The starting design was a 126-residue nanobody modelled against the helices of a bacterial DUF5320 domain-containing protein.

Target sequence: MGRFEATLDQQQIQHGYSLLKLMEHLDHEMAVLNQQRLQEGLEEQERSRLTRVKRSHLRKIQDCIAELENSGFNQWLLERRLT

Starting nanobody: EVQLVESGGGLVQPGGSLRLSCAASGFTLDPDDTIHWVRRAPGKGEELVARIWPIFDDTYYADSVKGRFTISADISKNTAYLQMNSLRVEDTAVYYCARGPSDGPLSFVVGLLDHWGQGTLVTVSS

Co-folded model of the target and the binder:
Amino acid sequence: MGRFEATLDQQQIQHGYSLLKLMEHLDHEMAVLNQQRLQEGLEEQERSRLTRVKRSHLRKIQDCIAELENSGFNQWLLERRLT
Amino acid sequence: EVQLVESGGGLVQPGGSLRLSCAASGFTLDPDDTIHWVRRAPGKGEELVARIWPIFDDTYYADSVKGRFTISADISKNTAYLQMNSLRVEDTAVYYCARGPSDGPLSFVVGLLDHWGQGTLVTVSS
Repeated sequence: MGRFEATLDQQQIQHGYSLLKLMEHLDHEMAVLNQQRLQEGLEEQERSRLTRVKRSHLRKIQDCIAELENSGFNQWLLERRLT
Repeated sequence: EVQLVESGGGLVQPGGSLRLSCAASGFTLDPDDTIHWVRRAPGKGEELVARIWPIFDDTYYADSVKGRFTISADISKNTAYLQMNSLRVEDTAVYYCARGPSDGPLSFVVGLLDHWGQGTLVTVSS
């Protein structure tokens, strides 16, 4: 028992995986937003709107990362991956 | 082709300092990607020590090292660093730097890291 393990119950584990799924979804939407922002003929008002949505997604990703770290999920996942 | 090369380990007395380097080879460090330091002590599992997200200068430290260790990245030198101060015997470990997959936000999660260096040994002993 010399391992640095985070102790997580089943609900904490499920929550961690749901955060990973949310981040994956946000990343996919970011790729779509980037393509939309590059379209020829795009009005400046629409480009600004898409930029604001992208920034909102980035903030959500930052919050997810912080929660994964603070909950111990990252440490828990690391130990499973490196076995 | 893609490598992370750790250096800077060695033998040091308690209270001493070391600076570890993590040089990327075969690719360019992307400010959008995280770089992690993970350590493995003899007879123990892996511990996430620190993480940096360079684009936001966003850092994380394990409680065991807060206030003593500082992670940084110099993108222009393709290198990340771990400054270790006030070293203790329990900091003795092989230290690895690592990054996750190059695409998407899952690169931010230490459990999905897929590019690791060979490690550099840090021994803290009287």

Residues are numbered sequentially along each chain, not by an antibody scheme. All structures and all shifts in binding were computed, and none was checked by experiment.

In the binder's CDR2, Trp53 lay against target Ile61, Gln62 and Ile65, and Phe56 against target Leu58 and Gln62. Binder Arg51 formed a salt bridge with target Glu69, which binder Tyr60 also touched. In CDR3, Phe108 met target Met23, Ile61 and Ile65, Pro105 met target Asp27, and Leu106 and Val109 covered target Leu20. The binder's framework extended the interface to target Phe4, Gln75, Leu78 and Leu82. This design was the first baseline.

## Design 1: R51G + V109A + L113F

R51G + V109A + L113F weakened predicted affinity for the target. The changes removed the salt bridge to target Glu69, shortened the side chain on target Leu20 and enlarged one that had only grazed target Arg81. The variant could not be placed reliably, and the loss could not be assigned to any one change.

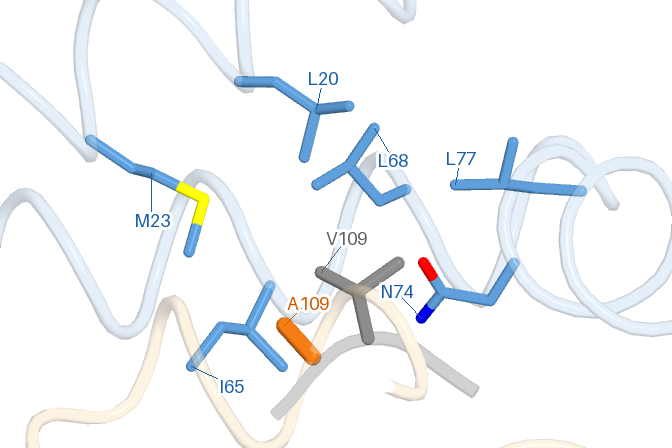
V109A is shown near target Leu20, Met23 and Leu77, with the old side chain gray, the new one orange and target residues blue. In every panel, a dashed line is a polar contact in that particular model; the text follows the consensus of the predictions, so the two can differ.

## Design 2: F56S

Relative to the baseline, F56S made the nanobody a poorer predicted binder. The phenyl ring had rested on target Leu58 and Gln62. A small, polar serine probably could not cover that surface, though there was no dependable model of the complex to confirm it.

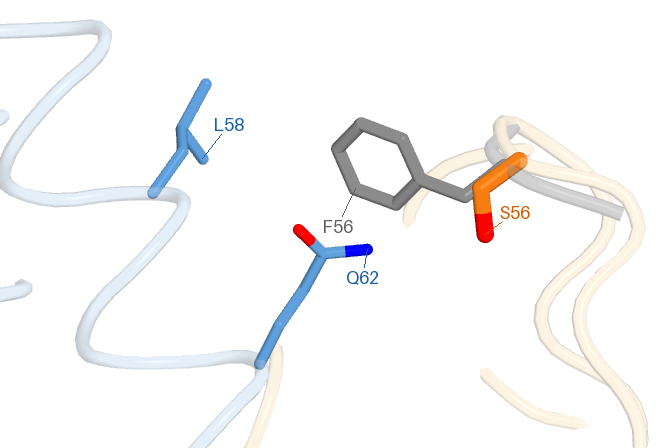
F56S is laid onto the earlier design's pose beside target Leu58 and Gln62.

## Design 3: P105V

CDR3 received P105V, and predicted binding stayed about the same. Valine kept proline's contact with target Asp27 and also reached target Met23 and Ile61. The added nonpolar contact brought no clear benefit, so proline was retained.

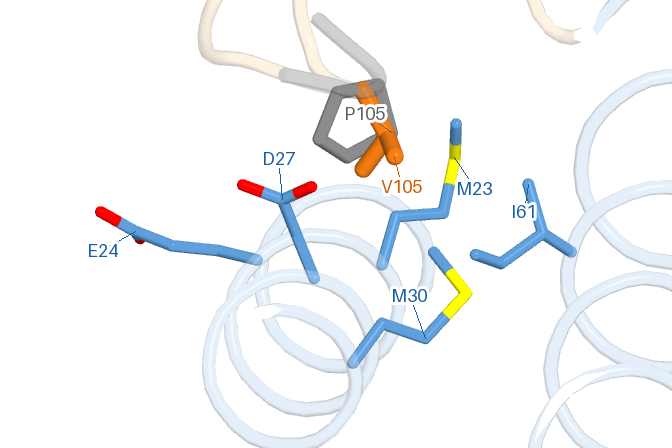
P105V is shown with target Met23, Asp27 and Ile61.

## Design 4: T34L + F108Y + V109T

T34L + F108Y + V109T greatly improved predicted affinity. In CDR1, Leu34 reached target Ile65, whereas threonine had made no consistent contact. Binder Tyr108 kept the ring's place on target Met23, Ile61 and Ile65, and binder Thr109 stayed on target Leu20. Framework contacts with target Phe4 dropped away.

Leucine added nonpolar surface, and the two new hydroxyls may have suited partly exposed sites, but this design did not separate their effects. All three changes entered the baseline.

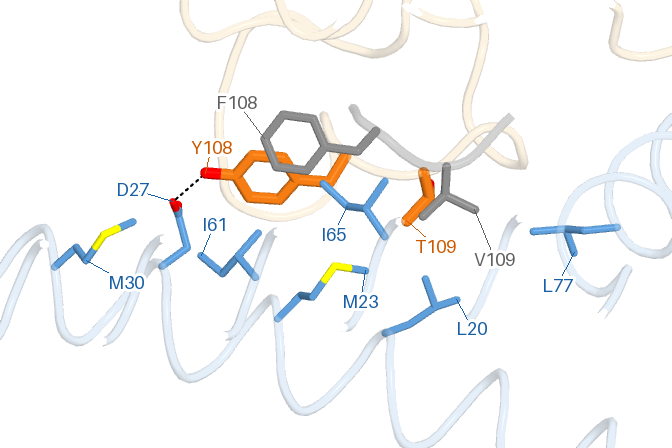
F108Y + V109T are shown with target Leu20, Met23, Asp27, Ile61 and Ile65.

## Design 5: W53F

Against the new baseline, W53F gave a better predicted binder. The smaller ring kept target Ile61, Gln62 and Ile65 and added Leu58. Binder Asp32 gained a salt bridge to target Lys54 and contact with target Leu58, and binder Phe56 reached target Arg59, although binder Tyr108 lost target Met23. Phenylalanine may have let CDR1 and CDR2 settle closer to the helix. W53F was carried forward.

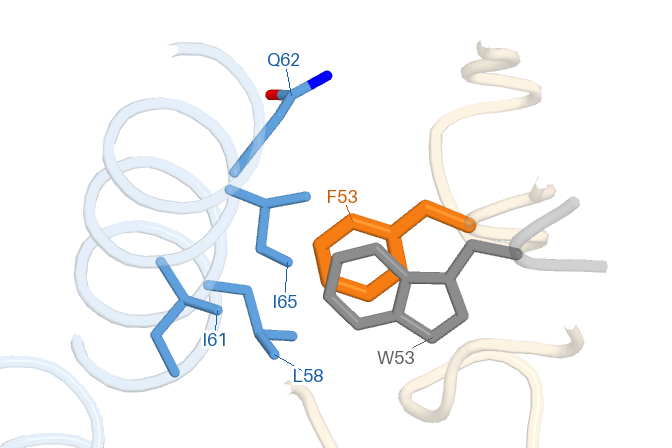
W53F is shown with target Leu58, Ile61, Gln62 and Ile65.

## Design 6: F53M

The same position then received F53M, and the computed outcome was a decline. Where phenylalanine had packed along the helix, methionine only brushed target Leu58, Gln62 and Ile65. Hydrophobicity alone seemed insufficient, perhaps because a flexible chain lacks a ring's broad, rigid face. Phe53 stayed in the baseline.

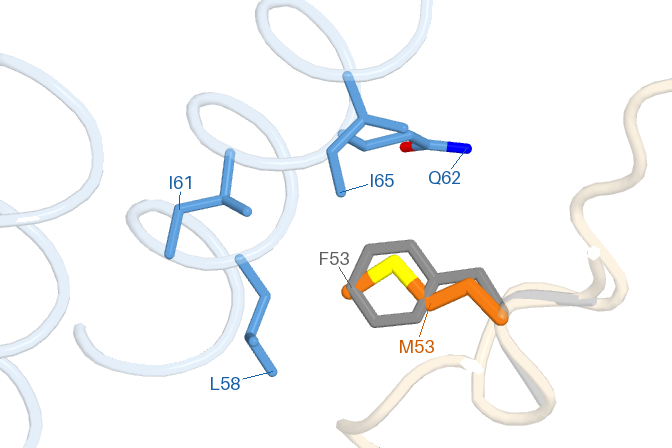
F53M is shown against target Leu58, Ile61, Gln62 and Ile65.

## Design 7: R51A

R51A sharply weakened predicted affinity. Alanine could not form the salt bridge to target Glu69 and hardly reached it, and binder Asp32 lost its hold on target Lys54 and Leu58. New contacts, including a hydrogen bond from binder His36 to target Glu69, did not compensate. This suggested that the arginine's charge pair helped seat the wider interface.

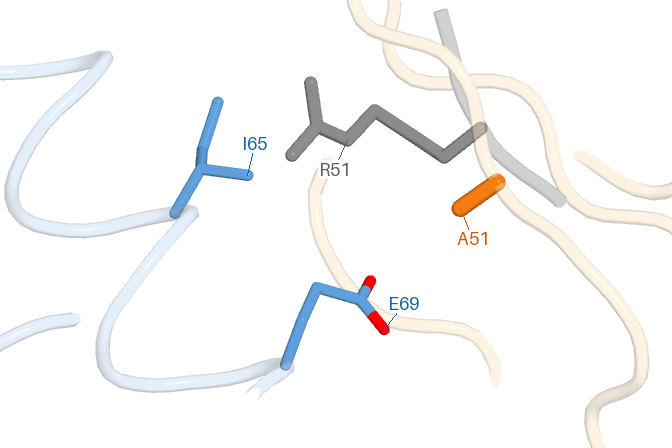
R51A is shown with target Ile65 and Glu69.

## Design 8: L34Y

Compared with the baseline, L34Y produced a poorer predicted binder. Tyrosine touched target Ile65 as leucine had, but binder Phe53 lost target Ile61 and Ile65. The larger side chain probably crowded the neighbouring ring off this hydrophobic patch.

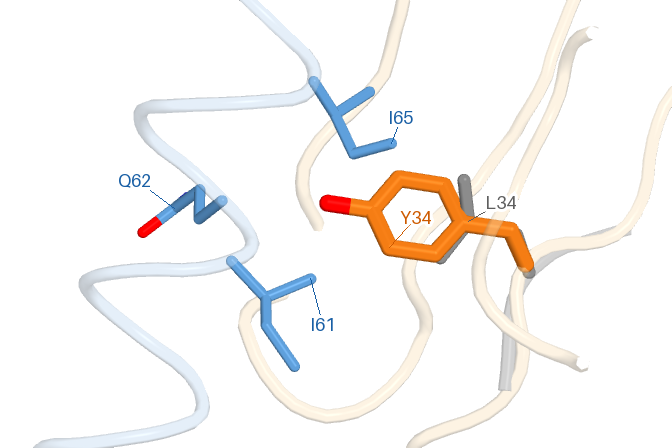
L34Y is shown with target Ile61, Gln62 and Ile65.

## Design 9: F53W + D58N + Y108F

F53W + D58N + Y108F were made together, and predicted binding declined. Binder Trp53 lost target Leu58, and the bridge from binder Asp32 to target Lys54 disappeared, reversing gains seen in design 5. Binder Asp58 had hydrogen-bonded to target Gln62, while asparagine made no lasting contact. Binder Phe108 touched target Met23 but lacked tyrosine's hydrogen bond to target Asp27. Design 5 made tryptophan a likely contributor, though the share of each change was unresolved.

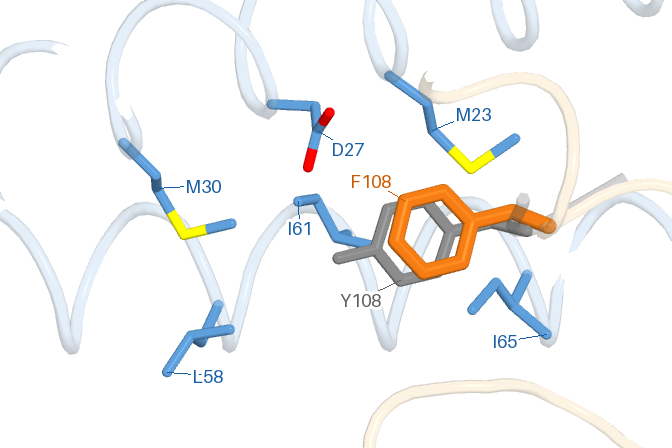
Y108F is shown with target Met23, Asp27, Ile61 and Ile65.

## Design 10: R51Y

R51Y greatly reduced expected affinity, and no trustworthy binding arrangement emerged. Tyrosine is large and can donate a hydrogen bond, but it carries no positive charge to pair with target Glu69. Bulk apparently could not stand in for the salt bridge.

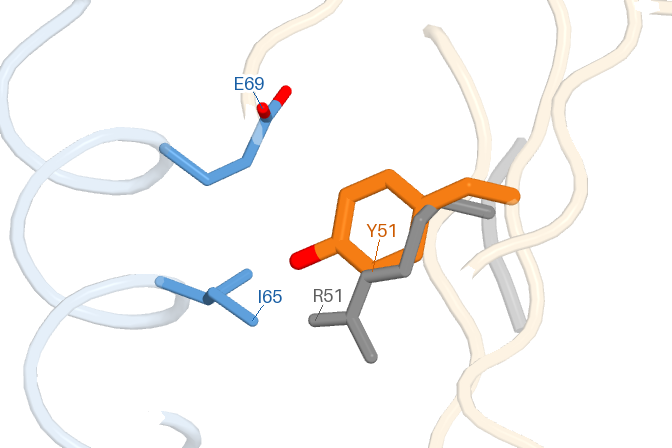
R51Y is shown beside target Ile65 and Glu69.

## Design 11: D32E

Relative to the baseline, D32E made the nanobody a better predicted binder. Like aspartate, glutamate at this CDR1 position formed a salt bridge with target Lys54 and lay against target Leu58, so the contacts did not explain the gain. The extra methylene may have let the charges meet with less strain. D32E joined the baseline.

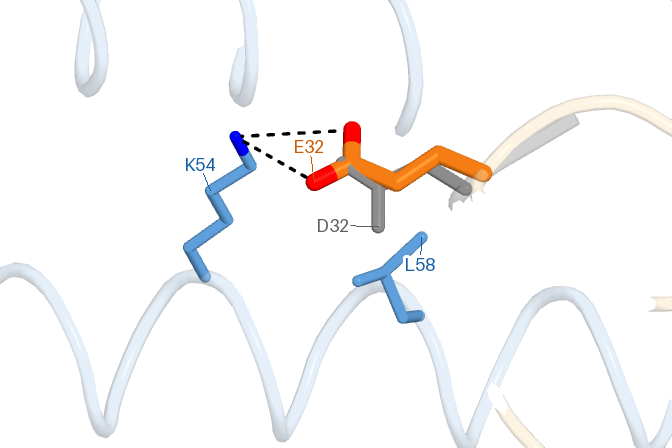
D32E is shown with target Lys54 and Leu58.

## Design 12: F53R + I55L + F56Y

CDR2 received F53R + I55L + F56Y, and the computed outcome was a steep decline. In the baseline, binder Phe53 covered target Ile61, Gln62 and Ile65, and binder Phe56 spanned target Arg55, Leu58, Arg59 and Gln62. Binder Ile55 only skimmed the surface. The variant had no reliable placement. Putting a charged arginine against the isoleucines was a plausible cause, but it was not tested alone.

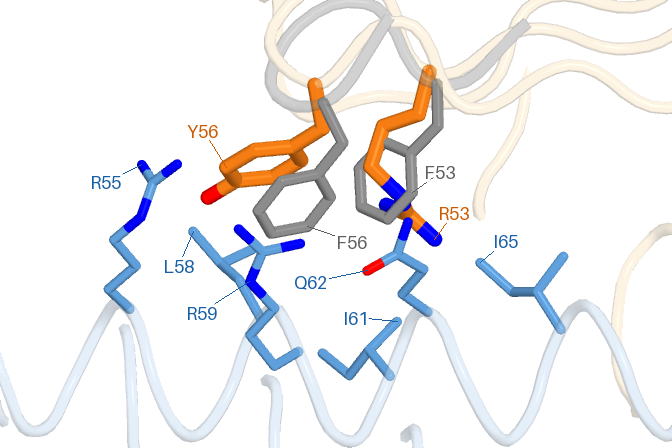
F53R + F56Y are laid onto the earlier design's pose near target Arg55, Leu58, Arg59, Ile61, Gln62 and Ile65.

## Design 13: F53W + Y108L + T109V

F53W + Y108L + T109V substantially weakened predicted affinity. Binder Leu108 kept only target Ile65, giving up tyrosine's reach to target Met23, Asp27 and Ile61. Binder Trp53 still lay along the helix and binder Val109 still met target Leu20, but binder Glu32 and Asp58 lost their packing on target Leu58 and Gln62, respectively. Losing the CDR3 ring may have compounded the cost of tryptophan, and an effect of valine could not be excluded.

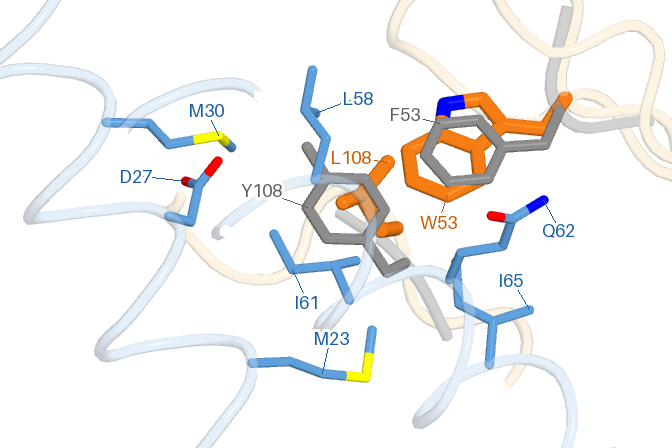
F53W + Y108L are shown with target Met23, Asp27, Leu58, Ile61, Gln62 and Ile65.

## Design 14: L34V + R51Y + T109K

Against the baseline, L34V + R51Y + T109K gave a much poorer predicted binder, with an uncertain position on the target. R51Y alone had already been very costly, so losing the bridge to target Glu69 could have been enough. That obscured any effect of the shorter valine near target Ile65 or the charged lysine near target Leu20.

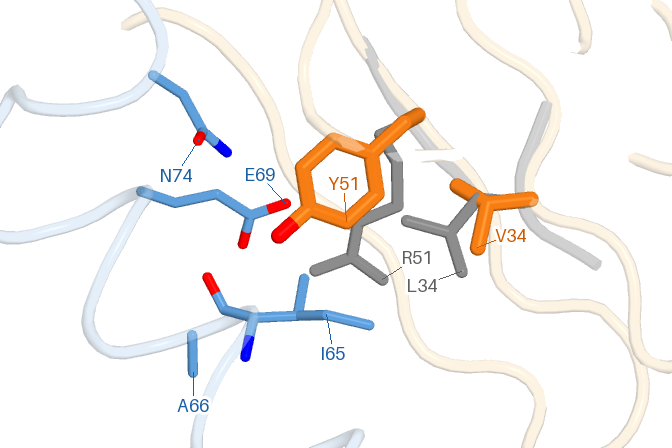
L34V + R51Y are laid onto the earlier design's pose beside target Ile65, Ala66 and Glu69.

## Design 15: L34T

L34T restored the original CDR1 residue at this position, with essentially no change in predicted binding. Threonine made only glancing contact with target Ile65, while binder Arg51 now leaned on that residue. Leucine's packing therefore looked dispensable in this background, although Leu34 remained in the baseline.

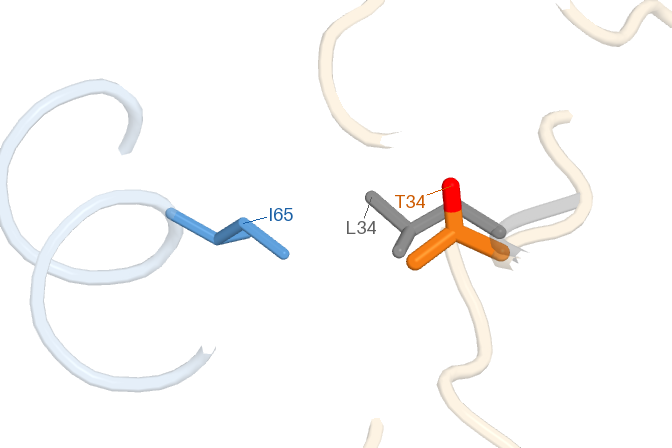
L34T is shown with target Ile65.

## Design 16: R51N + F56S + P105N

R51N + F56S + P105N severely weakened predicted affinity, and the complex could not be modelled with confidence. Small polar residues replaced the partner of target Glu69, the ring over target Leu58 and Gln62, and the proline beside target Asp27. The result agreed with the earlier losses at binder positions 51 and 56 and said little about P105N.

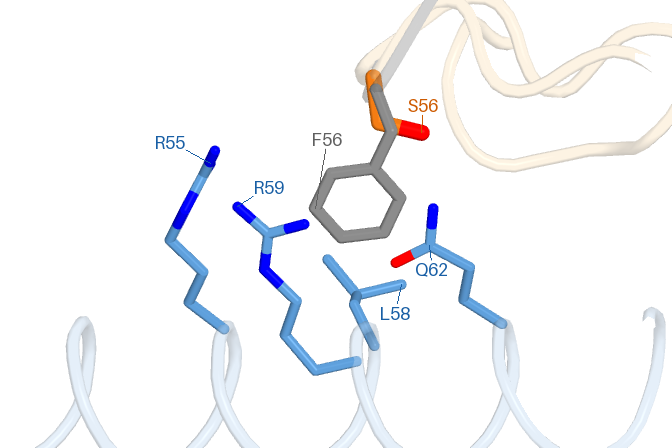
F56S is laid onto the earlier design's pose near target Arg55, Leu58, Arg59 and Gln62.

## Design 17: Y108F

Relative to the baseline, Y108F gave a roughly equivalent predicted binder. Phenylalanine lost target Asp27 but kept target Met23, Ile61 and Ile65, suggesting that the hydroxyl added little to the ring's packing. The baseline kept Tyr108.

Two of design 4's changes had now been reversed singly without clear cost. That left V109T as a candidate for the gain, but it was never isolated and the background had since changed.

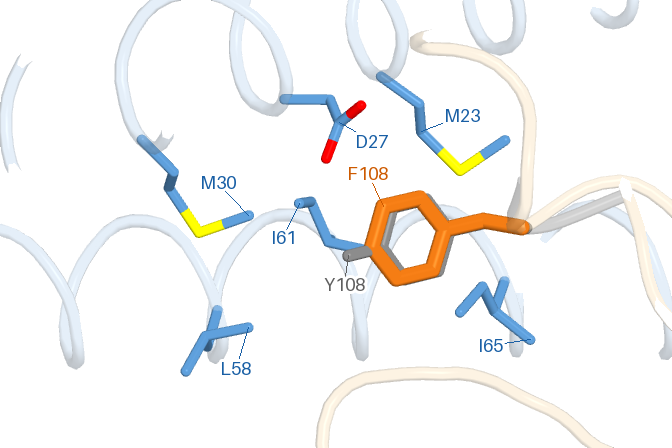
Y108F is shown among target Met23, Asp27, Met30, Ile61 and Ile65.

## Design 18: R51I

CDR2 received R51I, and predicted binding fell steeply. No dependable bound structure was obtained. Isoleucine offers neither a charge nor a side-chain hydrogen bond, so it probably left target Glu69 without a suitable partner.

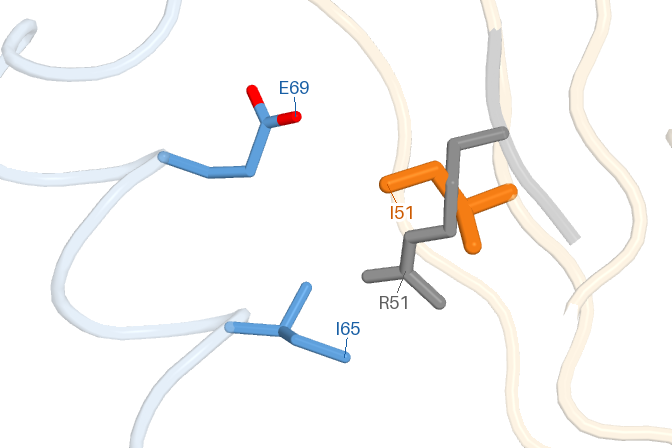
R51I is shown with target Ile65 and Glu69.

## Design 19: R51E

R51E greatly weakened predicted affinity. The salt bridge gave way to a negative charge close to target Glu69, and new contacts from binder Tyr60 to target Ile65 and Ala66 did not offset it. Repulsion may have contributed, but neutral replacements had also fared badly, so the loss of arginine's charge pair was the likeliest shared cause.

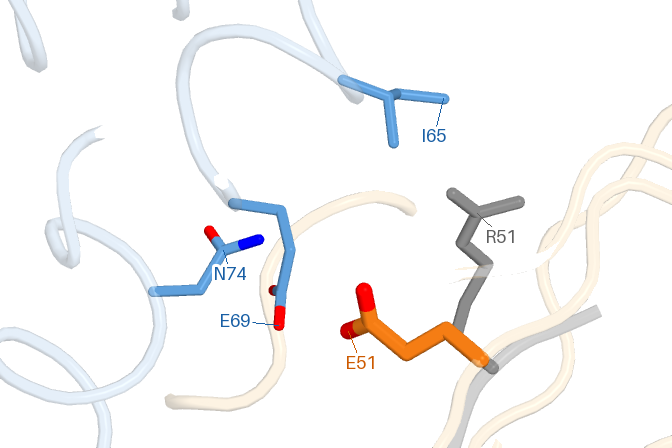
R51E is shown with target Ile65, Glu69 and Asn74.

## The resulting design

The best overall was design 11, which carried D32E + T34L + W53F + F108Y + V109T. It was predicted to bind far better than the start, and its interface was modelled with confidence.

Final nanobody: EVQLVESGGGLVQPGGSLRLSCAASGFTLDPEDLIHWVRRAPGKGEELVARIFPIFDDTYYADSVKGRFTISADISKNTAYLQMNSLRVEDTAVYYCARGPSDGPLSYTVGLLDHWGQGTLVTVSS

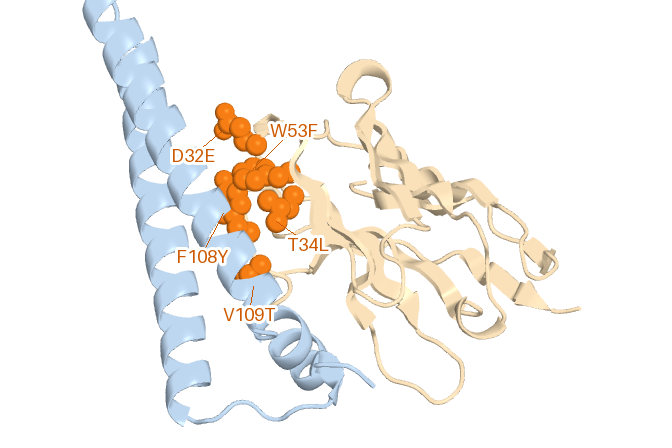
The whole final complex is shown with the target pale blue, the binder pale orange and the side chains that differ from the start as orange spheres.

## What the predictions favored

The predictions favored aromatic packing around target Leu58, Ile61 and Ile65, flanked by salt bridges. Binder Arg51 opposite target Glu69 was the clearest requirement, since alanine, tyrosine, isoleucine and glutamate each cost heavily. At the other end, binder position 32 did better with glutamate than aspartate opposite target Lys54.

Between the bridges, binder position 53 favored phenylalanine over tryptophan or methionine, and position 56 favored phenylalanine over serine. Binder position 108 accepted tyrosine or phenylalanine, while leucine covered less and appeared only in a much poorer combination. Binder Thr109 on target Leu20 and binder Asp58 on target Gln62 seemed prudent to keep, though neither was tested alone. The framework's backbone hydrogen bonds to target Gln75 were present in both the starting and final designs, but their value was untested.

Binder position 105 tolerated proline or valine, and position 34 leucine or threonine. The predictions argued against replacing binder Arg51, removing the CDR2 rings, or adding bulk at binder positions 34 and 53, where both side chains met target Ile65.